# An antibody Fv against the toxin RelE

A phenylalanine on a helix, flanked by aliphatic side chains with charged residues nearby, marks this site on the addiction module toxin RelE from Candidatus Kaiserbacteria. Every structure and binding effect here is computed, not measured.

Target: MYSIVSSHRFSRSLKKIQTSGTFSTSAASNFELIVICLKRGQAVLTTRRDHALASDMSAYRECHIKGDLLLVYRRFDSELIIELVDIGTHAQIFG

Starting Fv: VH: EVQLVQSGAEVKKPGESLKISCQAFGYDSNVIRMEWIRQMPGQGLEWIGLIRPLISIANYNENFKGQATLSADKSSSTAYLQWSSLKASDTAMYFCARLPVPVADDPEDYYWGQGTMVTVSS VL: DVVMTQTPLSLPVTPGEPASISCTSGQSLLSSNGKTQLHWYLQKPGQSPKLLIYKVSNRASGVPDRFSGSGSGTDFTLKISRVEAEDVGVYFCSQDLNDPITFGQGTKLEIK

Computed backbone of the complex, before any changes:
């Protein structure tokens, strides 16, 4: 089972989403399910469109929480750590 | 084995505030969701609300909005229940718990803290 | 709020005999993902509640196979095939499909 850690970027982006009021109850439930799967080392559901990021970010993965709301994470298999890297819309994360 | 350990019993006067802690210990101490439930003497169970520590979002039973505040400290795996102004009718056993997650298919360990007895009397 | 109604509220049982507890919800507990969000808890004297059965019929870890759950929609049943002295306590059904989470009134099982 993996441990969850949050990056400083994740925490800042999350605060912005919370203050804007765009983090719905269903999005919170979906986030919870994704994290449960990640902690267990299980595949994220295909409806979340989990995939590796392209290019020089290929160590990172993204998956869809709800609509355009994304979670960016990476997994350290030797340490059994999941790092939550960023959260937000595609525009917020990638610009 | 995961455990939920709550802070000790409290005796309070009406109008005082309360803060109960609930610390998760064990192999999987990353708390994803923490529920709070109270049980008044001789009565059933009442859901107060939940906190999701990773995203710092709380949801409340409408009956307790404005009275209860749920929070968490991810670094210590501790959740907190605060009550701003206690009444004698708030005398109850207060539990933190990890309950079944509605959307998950696989079972997780489901367990309750030992309870915190709060007595409010003048 | 989804009202959860248990019957009976008091259940004296002779050791070795079966017991049955009914739980009725005010609305369907079937979620859109096909799971039914009905759970059973046991609170033994002086203890915290413990999960007994989750999602209608799944026994929690360490729960003896003399406990079984069944039902669908709004009508659910917990059965104990042979009651033992250690089974005394208060049984609660609960739903978590809709906020707030709600519990039945409890069924106090006693040895007579």
């Amino acid at each position: 089972m993996y441990s969850i850690v949050s990056s400083h970027r994740f925490s800042r982006s999350l605060k912005k989403i919370q203050t804007s009021g765009t983090f719905s109850t269903s999005a919170a439930s979906n986030f919870e399910l994704i994290v449960i799967c990640l902690k267990r080392g299980q595949a994220v559901l295909t409806t979340r469109r989990d995939h590796a990021l392209a290019s020089d970010m290929s160590a990172y993965r993204e998956c869809h929480i709800k609509g355009d709301l994304l979670l960016v994470y990476r997994r350290f298999d030797s340490e059994l750590i999941i790092e939550l890297v960023d959260i937000g819309t595609h525009a917020q994360i990638f610009g | 084995e995961v455990q939920l350990v709550q802070s000790g019993a409290e005796v309070k006067k009406p109008g005082e505030s309360l803060k109960i802690s609930c610390q998760a210990f064990g192999y999987d101490s990353n708390v994803i969701r923490m529920e709070w439930i109270r049980q008044m003497p001789g009565q059933g169970l009442e859901w107060i609300g939940l906190i999701r520590p990773l995203i710092s979002i709380a949801n409340y039973n409408e009956n307790f909005k404005g009275q209860a505040t749920l929070s968490a400290d991810k670094s210590s795996s501790t959740a907190y229940l605060q009550w701003s102004s206690l009444k004698a009718s708030d005398t109850a056993m207060y539990f933190c718990a990890r309950l079944p997650v509605p959307v998950a298919d696989d079972p997780e360990d489901y367990y309750w803290g030992q309870g915190t007895m709060v007595t409010v009397s003048s | 709020d989804v009202v959860m109604t248990q019957t009976p509220l008091s259940l004296p049982v002779t050791p070795g005999e079966p017991a049955s507890i009914s739980c009725t919800s005010g609305q369907s507990l079937l979620s859109s993902n096909g799971k039914t969000q009905l759970h059973w808890y046991l609170q033994k004297p002086g203890q915290s509640p413990k999960l007994l059965i989750y999602k209608v019929s799944n026994r929690a870890s360490g729960v003896p196979d003399r406990f079984s759950g069944s039902g669908s929609g709004t009508d659910f049943t917990l059965k104990i095939s042979r009651v033992e002295a250690e089974d005394v306590g208060v049984y609660f059904c609960s739903q978590d499909l809709n906020d707030p989470i709600t519990f039945g009134q409890g069924t106090k099982l006693e040895i007579k």

Binder residues are labelled HC (heavy chain) or LC (light chain) and numbered sequentially along each chain; unlabelled residues are the target's. Initially, HC L54 and HC I55 in CDR-H2 meet that phenylalanine, F31. CDR-H1 reaches M1, I4, E32 and K39, while CDR-H3 lies along L33, I36 and R40. Each trial is compared with the parent sequence, the best design so far.

1. If HC S56T+D106H is applied, predicted binding falls sharply. In the parent sequence, HC S56 grazes Q18 and HC D106 forms a salt bridge with R40. The variant cannot be placed reliably. Losing the acid is a plausible cause, though neither mutation is tested alone.

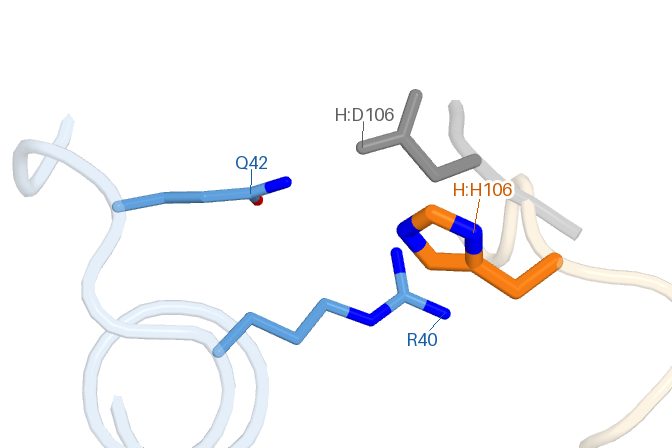
HC D106H near target R40 and Q42, overlaid on the earlier pose, with the old side chain gray, the new orange and target residues blue. The close-ups each come from a single predicted structure, whose polar contacts are dashed; a bond that most other predictions lack is treated as absent in the text.

2. HC Y27R+S56R seems to diminish predicted affinity. HC Y27 rests against M1, whereas the arginine finds no lasting partner. HC R56 only brushes Q18, as the serine does, so the pair appears to surrender a nonpolar contact for nothing.

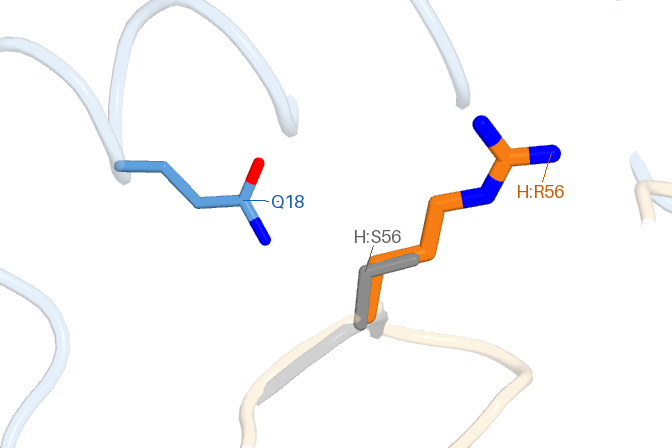
HC S56R beside target Q18.

3. From what the model says, HC N59D+V103P likely weakens binding. HC D59 comes just within reach of T25, and the proline keeps the valine's contact with L33. HC D109 gains a salt bridge to R40 while HC I32 leaves I36. These exchanges do not clearly explain the decline.

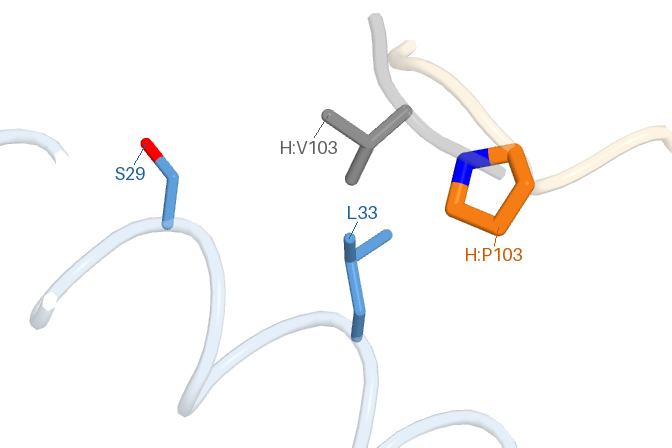
HC V103P with target S29 and L33.

4. Note on HC I32V+I55L: predicted binding goes up. The smaller HC V32 keeps E32 but lets go of V35, I36 and K39. HC L55, like the isoleucine, sits among L14, F23, A28 and F31, with a backbone hydrogen bond to Q18. Leucine's branching may suit this pocket better, but either mutation could be responsible. Both enter the parent sequence.

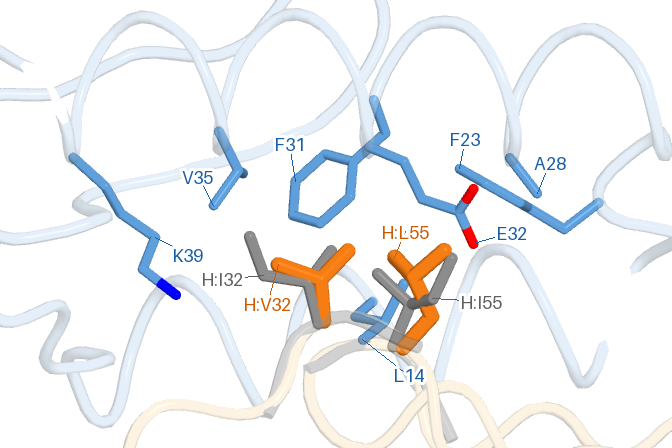
HC I32V+I55L among target L14, F23, A28, F31, E32, V35 and K39.

5. If HC D28Y+L55P is applied, binding is expected to drop steeply, and no dependable pose emerges. Tyrosine removes the charge of HC D28, which pairs with K39 and lies against M1. Proline offers the F31 pocket less side chain and constrains the backbone near Q18. Either could undo the interface.

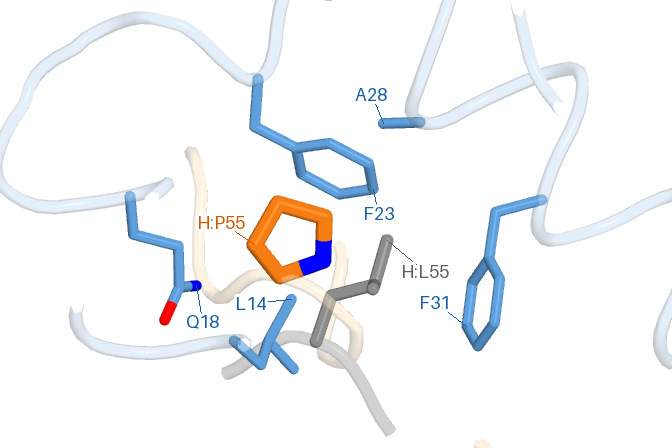
HC L55P with target L14, Q18, F23, A28 and F31.

6. HC N30G+A104V seems to lower modelled affinity. HC N30 hydrogen-bonds to the backbone of I4, on a strand, and makes a backbone hydrogen bond with K39; glycine holds neither. HC L54 also loses V35. HC V104 merely trades a faint touch on L33 for others on I36 and R40. The lost hydrogen bonds probably matter, though the valine may contribute.

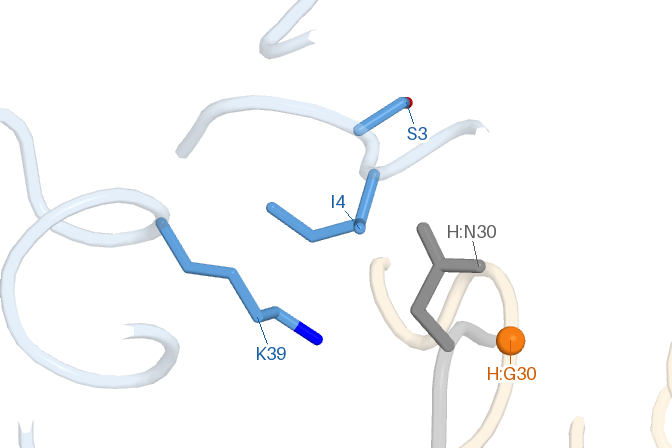
HC N30G beside target S3, I4 and K39.

7. According to the model, HC L54A+I57S likely weakens binding greatly. HC L54 covers I4, F31 and V35, and HC I57 leans on F23. With both shortened, the Fv has no convincing placement, presumably because too little nonpolar surface remains on CDR-H2.

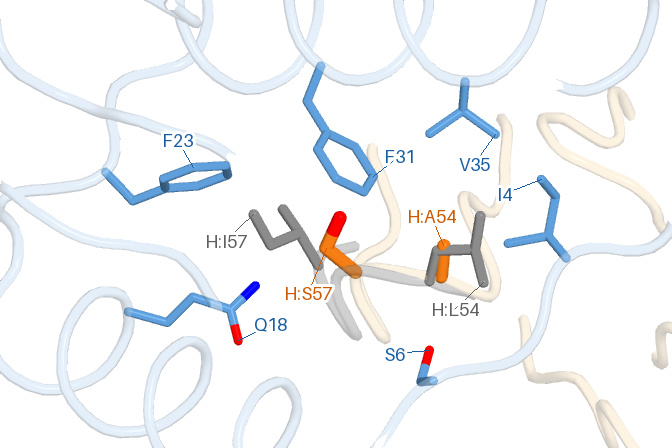
HC L54A+I57S with target I4, S6, Q18, F23, F31 and V35.

8. Note on HC R52S+V101S: computed binding goes down. HC R52 lies against A28 and forms a salt bridge with E32, and serine reaches neither. HC S101 exchanges the valine's packing against I36 for glancing contact with S29 and L33. The pose shifts, and new contacts with Q18, T25 and E32 apparently fail to compensate as CDR-H1 loses contacts with M1 and I4.

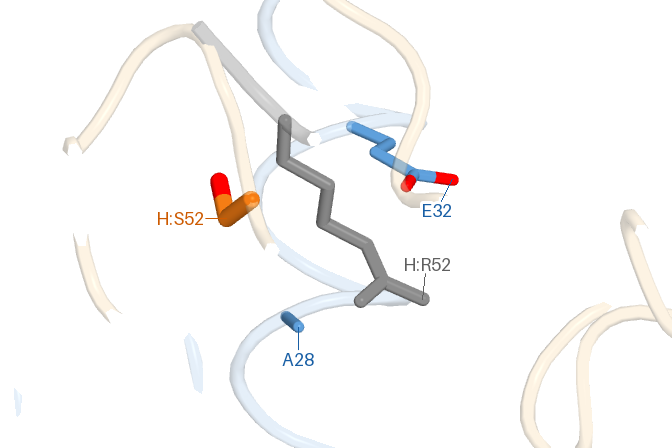
HC R52S beside target A28 and E32.

9. If HC L55F is applied, predicted binding falls a long way. The ring keeps all of leucine's partners, but the Fv moves: HC D28 leaves M1 and HC N30 leaves I4, despite gains at E32 and V35. Accommodating the ring seems to cost the grip on the target's N-terminal segment.

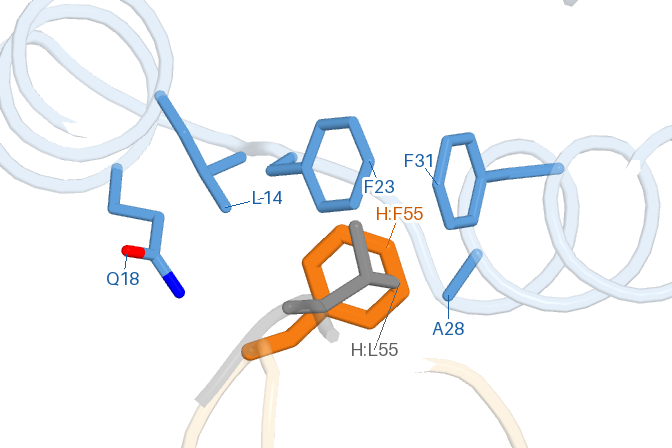
HC L55F among target L14, Q18, F23, A28 and F31.

10. HC L55W+V101N seems to leave predicted affinity about intact. In a shifted pose, tryptophan keeps L14 and F31, trades Q18, F23 and A28 for F10, V35 and L84, and hydrogen-bonds to S6. HC N101 leaves I36 for L33 and S29, bonding to the latter's backbone. These gains may offset the hydrogen bonds HC N30 loses. The parent sequence is unchanged.

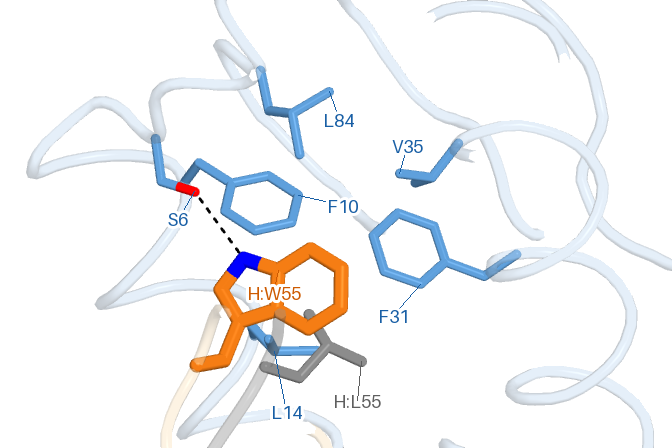
HC L55W with target S6, F10, L14, F31, V35 and L84, the old binder overlaid on the new pose.

11. From what the model says, HC I57Q likely enhances binding. Isoleucine's packing against F23 gives way to light contact with Q18, F23 and A28, and HC N30 picks up S3. A long polar side chain may suit the pocket's rim, though the contacts explain little. The mutation joins the parent sequence.

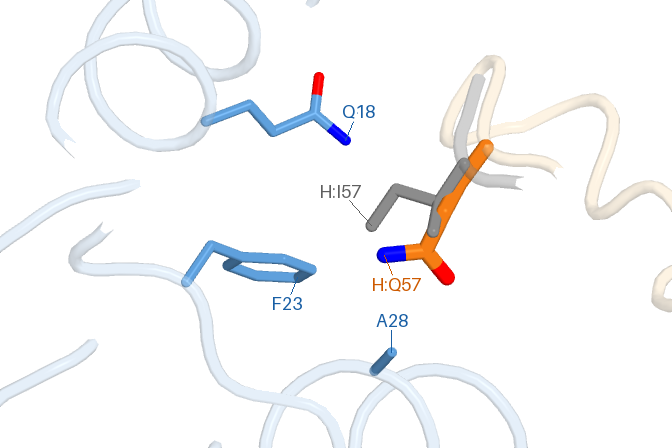
HC I57Q near target Q18, F23 and A28.

12. Note on HC A104L: predicted binding drops sharply. The alanine, in CDR-H3, has no consistent partner, while leucine settles against L33 and I36. Added contact does not explain a loss; the bulk may disturb how the loop sits.

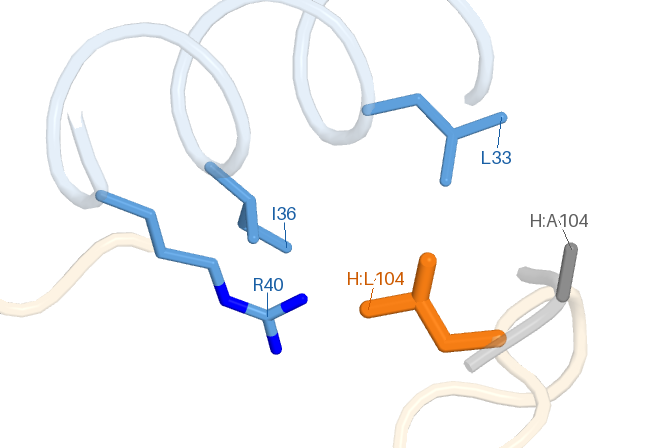
HC A104L with target L33, I36 and R40, the old binder overlaid on the new pose.

13. If HC L54R is applied, binding is expected to fall heavily, and the model finds no trustworthy pose. Leucine's partners, I4, F31 and V35, are all nonpolar, so a long, charged side chain there would probably lose its water without finding a countercharge.

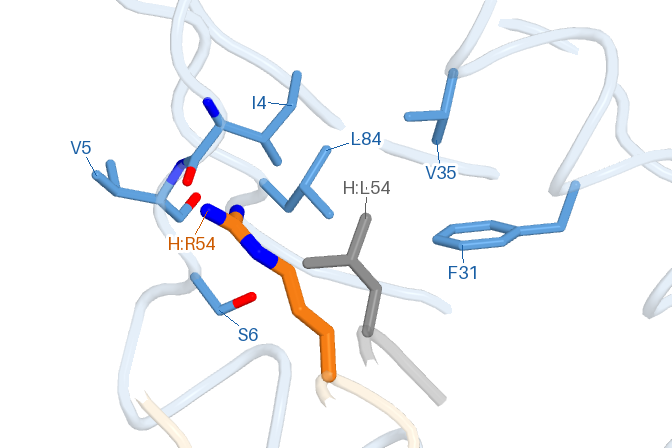
HC L54R near target I4, F31 and V35, overlaid on the earlier pose.

14. HC V103N + LC D96N seems to enhance modelled affinity. HC N103 only skims L33, where the valine packs, and HC V32 gains I36. LC position 96, in CDR-L3, has no stable target contact before or after. The contacts leave the cause unclear, and both mutations pass into the parent sequence.

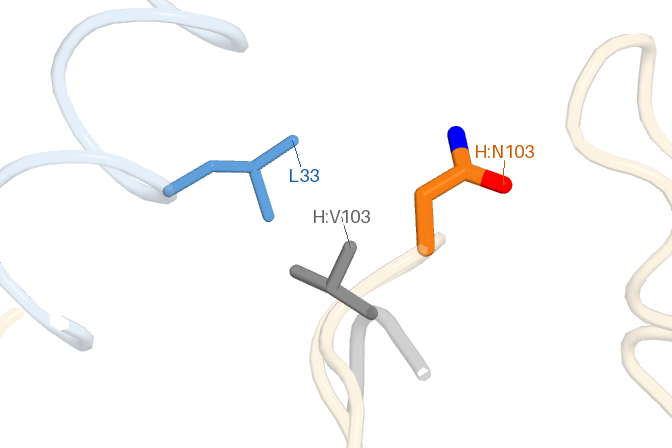
HC V103N beside target L33.

15. By the model's account, HC D28N+A104L likely diminishes binding. HC N28 loses M1 and reduces the K39 salt bridge to a hydrogen bond. HC L104 presses against L33 and I36, which the alanine only grazes. HC V101 loses I36, and HC D109 replaces HC E108 opposite R40. Lost charge and added bulk could both contribute.

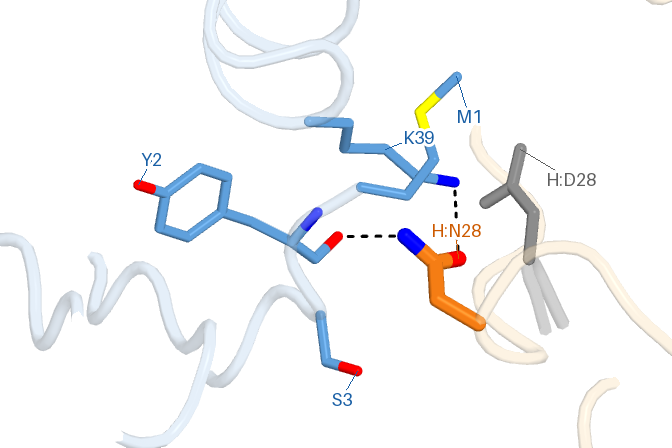
HC D28N with target M1, Y2, S3 and K39.

16. Note on HC D28N+S29F: computed binding goes down. HC N28 gives up M1 and K39 for a slight touch on I4, and HC F29, like the serine, finds no regular partner. HC Y27 loses M1 and HC N30 its bond to I4. New packing by HC V31 and HC Q57 apparently cannot make up the difference.

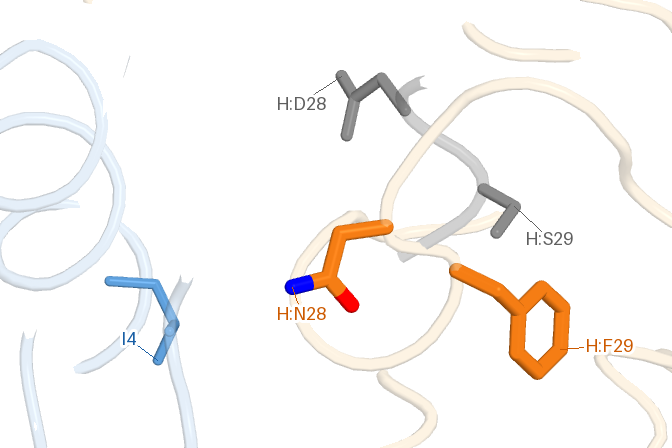
HC D28N+S29F near target I4, the old binder overlaid on the new pose.

The best design comes from trial 14 and carries HC I32V+I55L+I57Q+V103N with LC D96N. It is predicted to bind far better than the start, through a confidently modelled heavy-chain interface.

Final Fv: VH: EVQLVQSGAEVKKPGESLKISCQAFGYDSNVVRMEWIRQMPGQGLEWIGLIRPLLSQANYNENFKGQATLSADKSSSTAYLQWSSLKASDTAMYFCARLPVPNADDPEDYYWGQGTMVTVSS VL: DVVMTQTPLSLPVTPGEPASISCTSGQSLLSSNGKTQLHWYLQKPGQSPKLLIYKVSNRASGVPDRFSGSGSGTDFTLKISRVEAEDVGVYFCSQNLNDPITFGQGTKLEIK

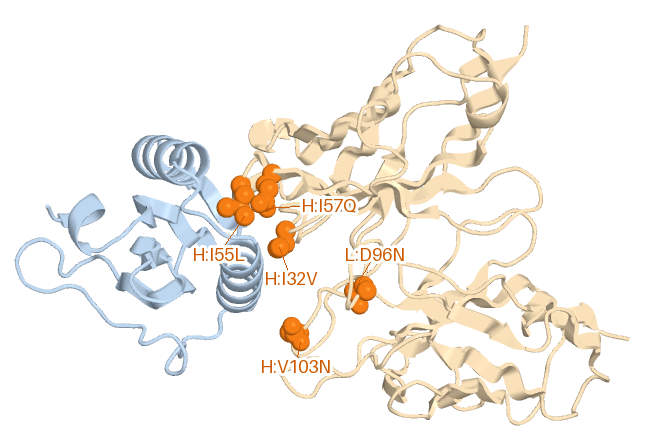
The final complex, with the target pale blue, the binder pale orange and side chains that differ from the start as orange spheres.

The predictions favor an aliphatic core around F31, with leucine at HC 54 and HC 55, and glutamine at HC 57 on its rim. Around that core they favor HC Y27 against M1, HC N30 bonded to the I4 backbone, and valines at HC 32 and HC 101 against I36. Charges are matched by HC D28 with K39, HC R33 and HC R52 with E32, and a CDR-H3 acid with R40. Many of these preferences rest on paired mutations or on contacts alone.

Single mutations argue against arginine at HC 54, phenylalanine at HC 55 and leucine at HC 104. Tryptophan at HC 55 only breaks even, alongside HC V101N and in a different pose. No variant that loosens CDR-H1 from M1 or I4 improves predicted binding, even when it adds contacts elsewhere.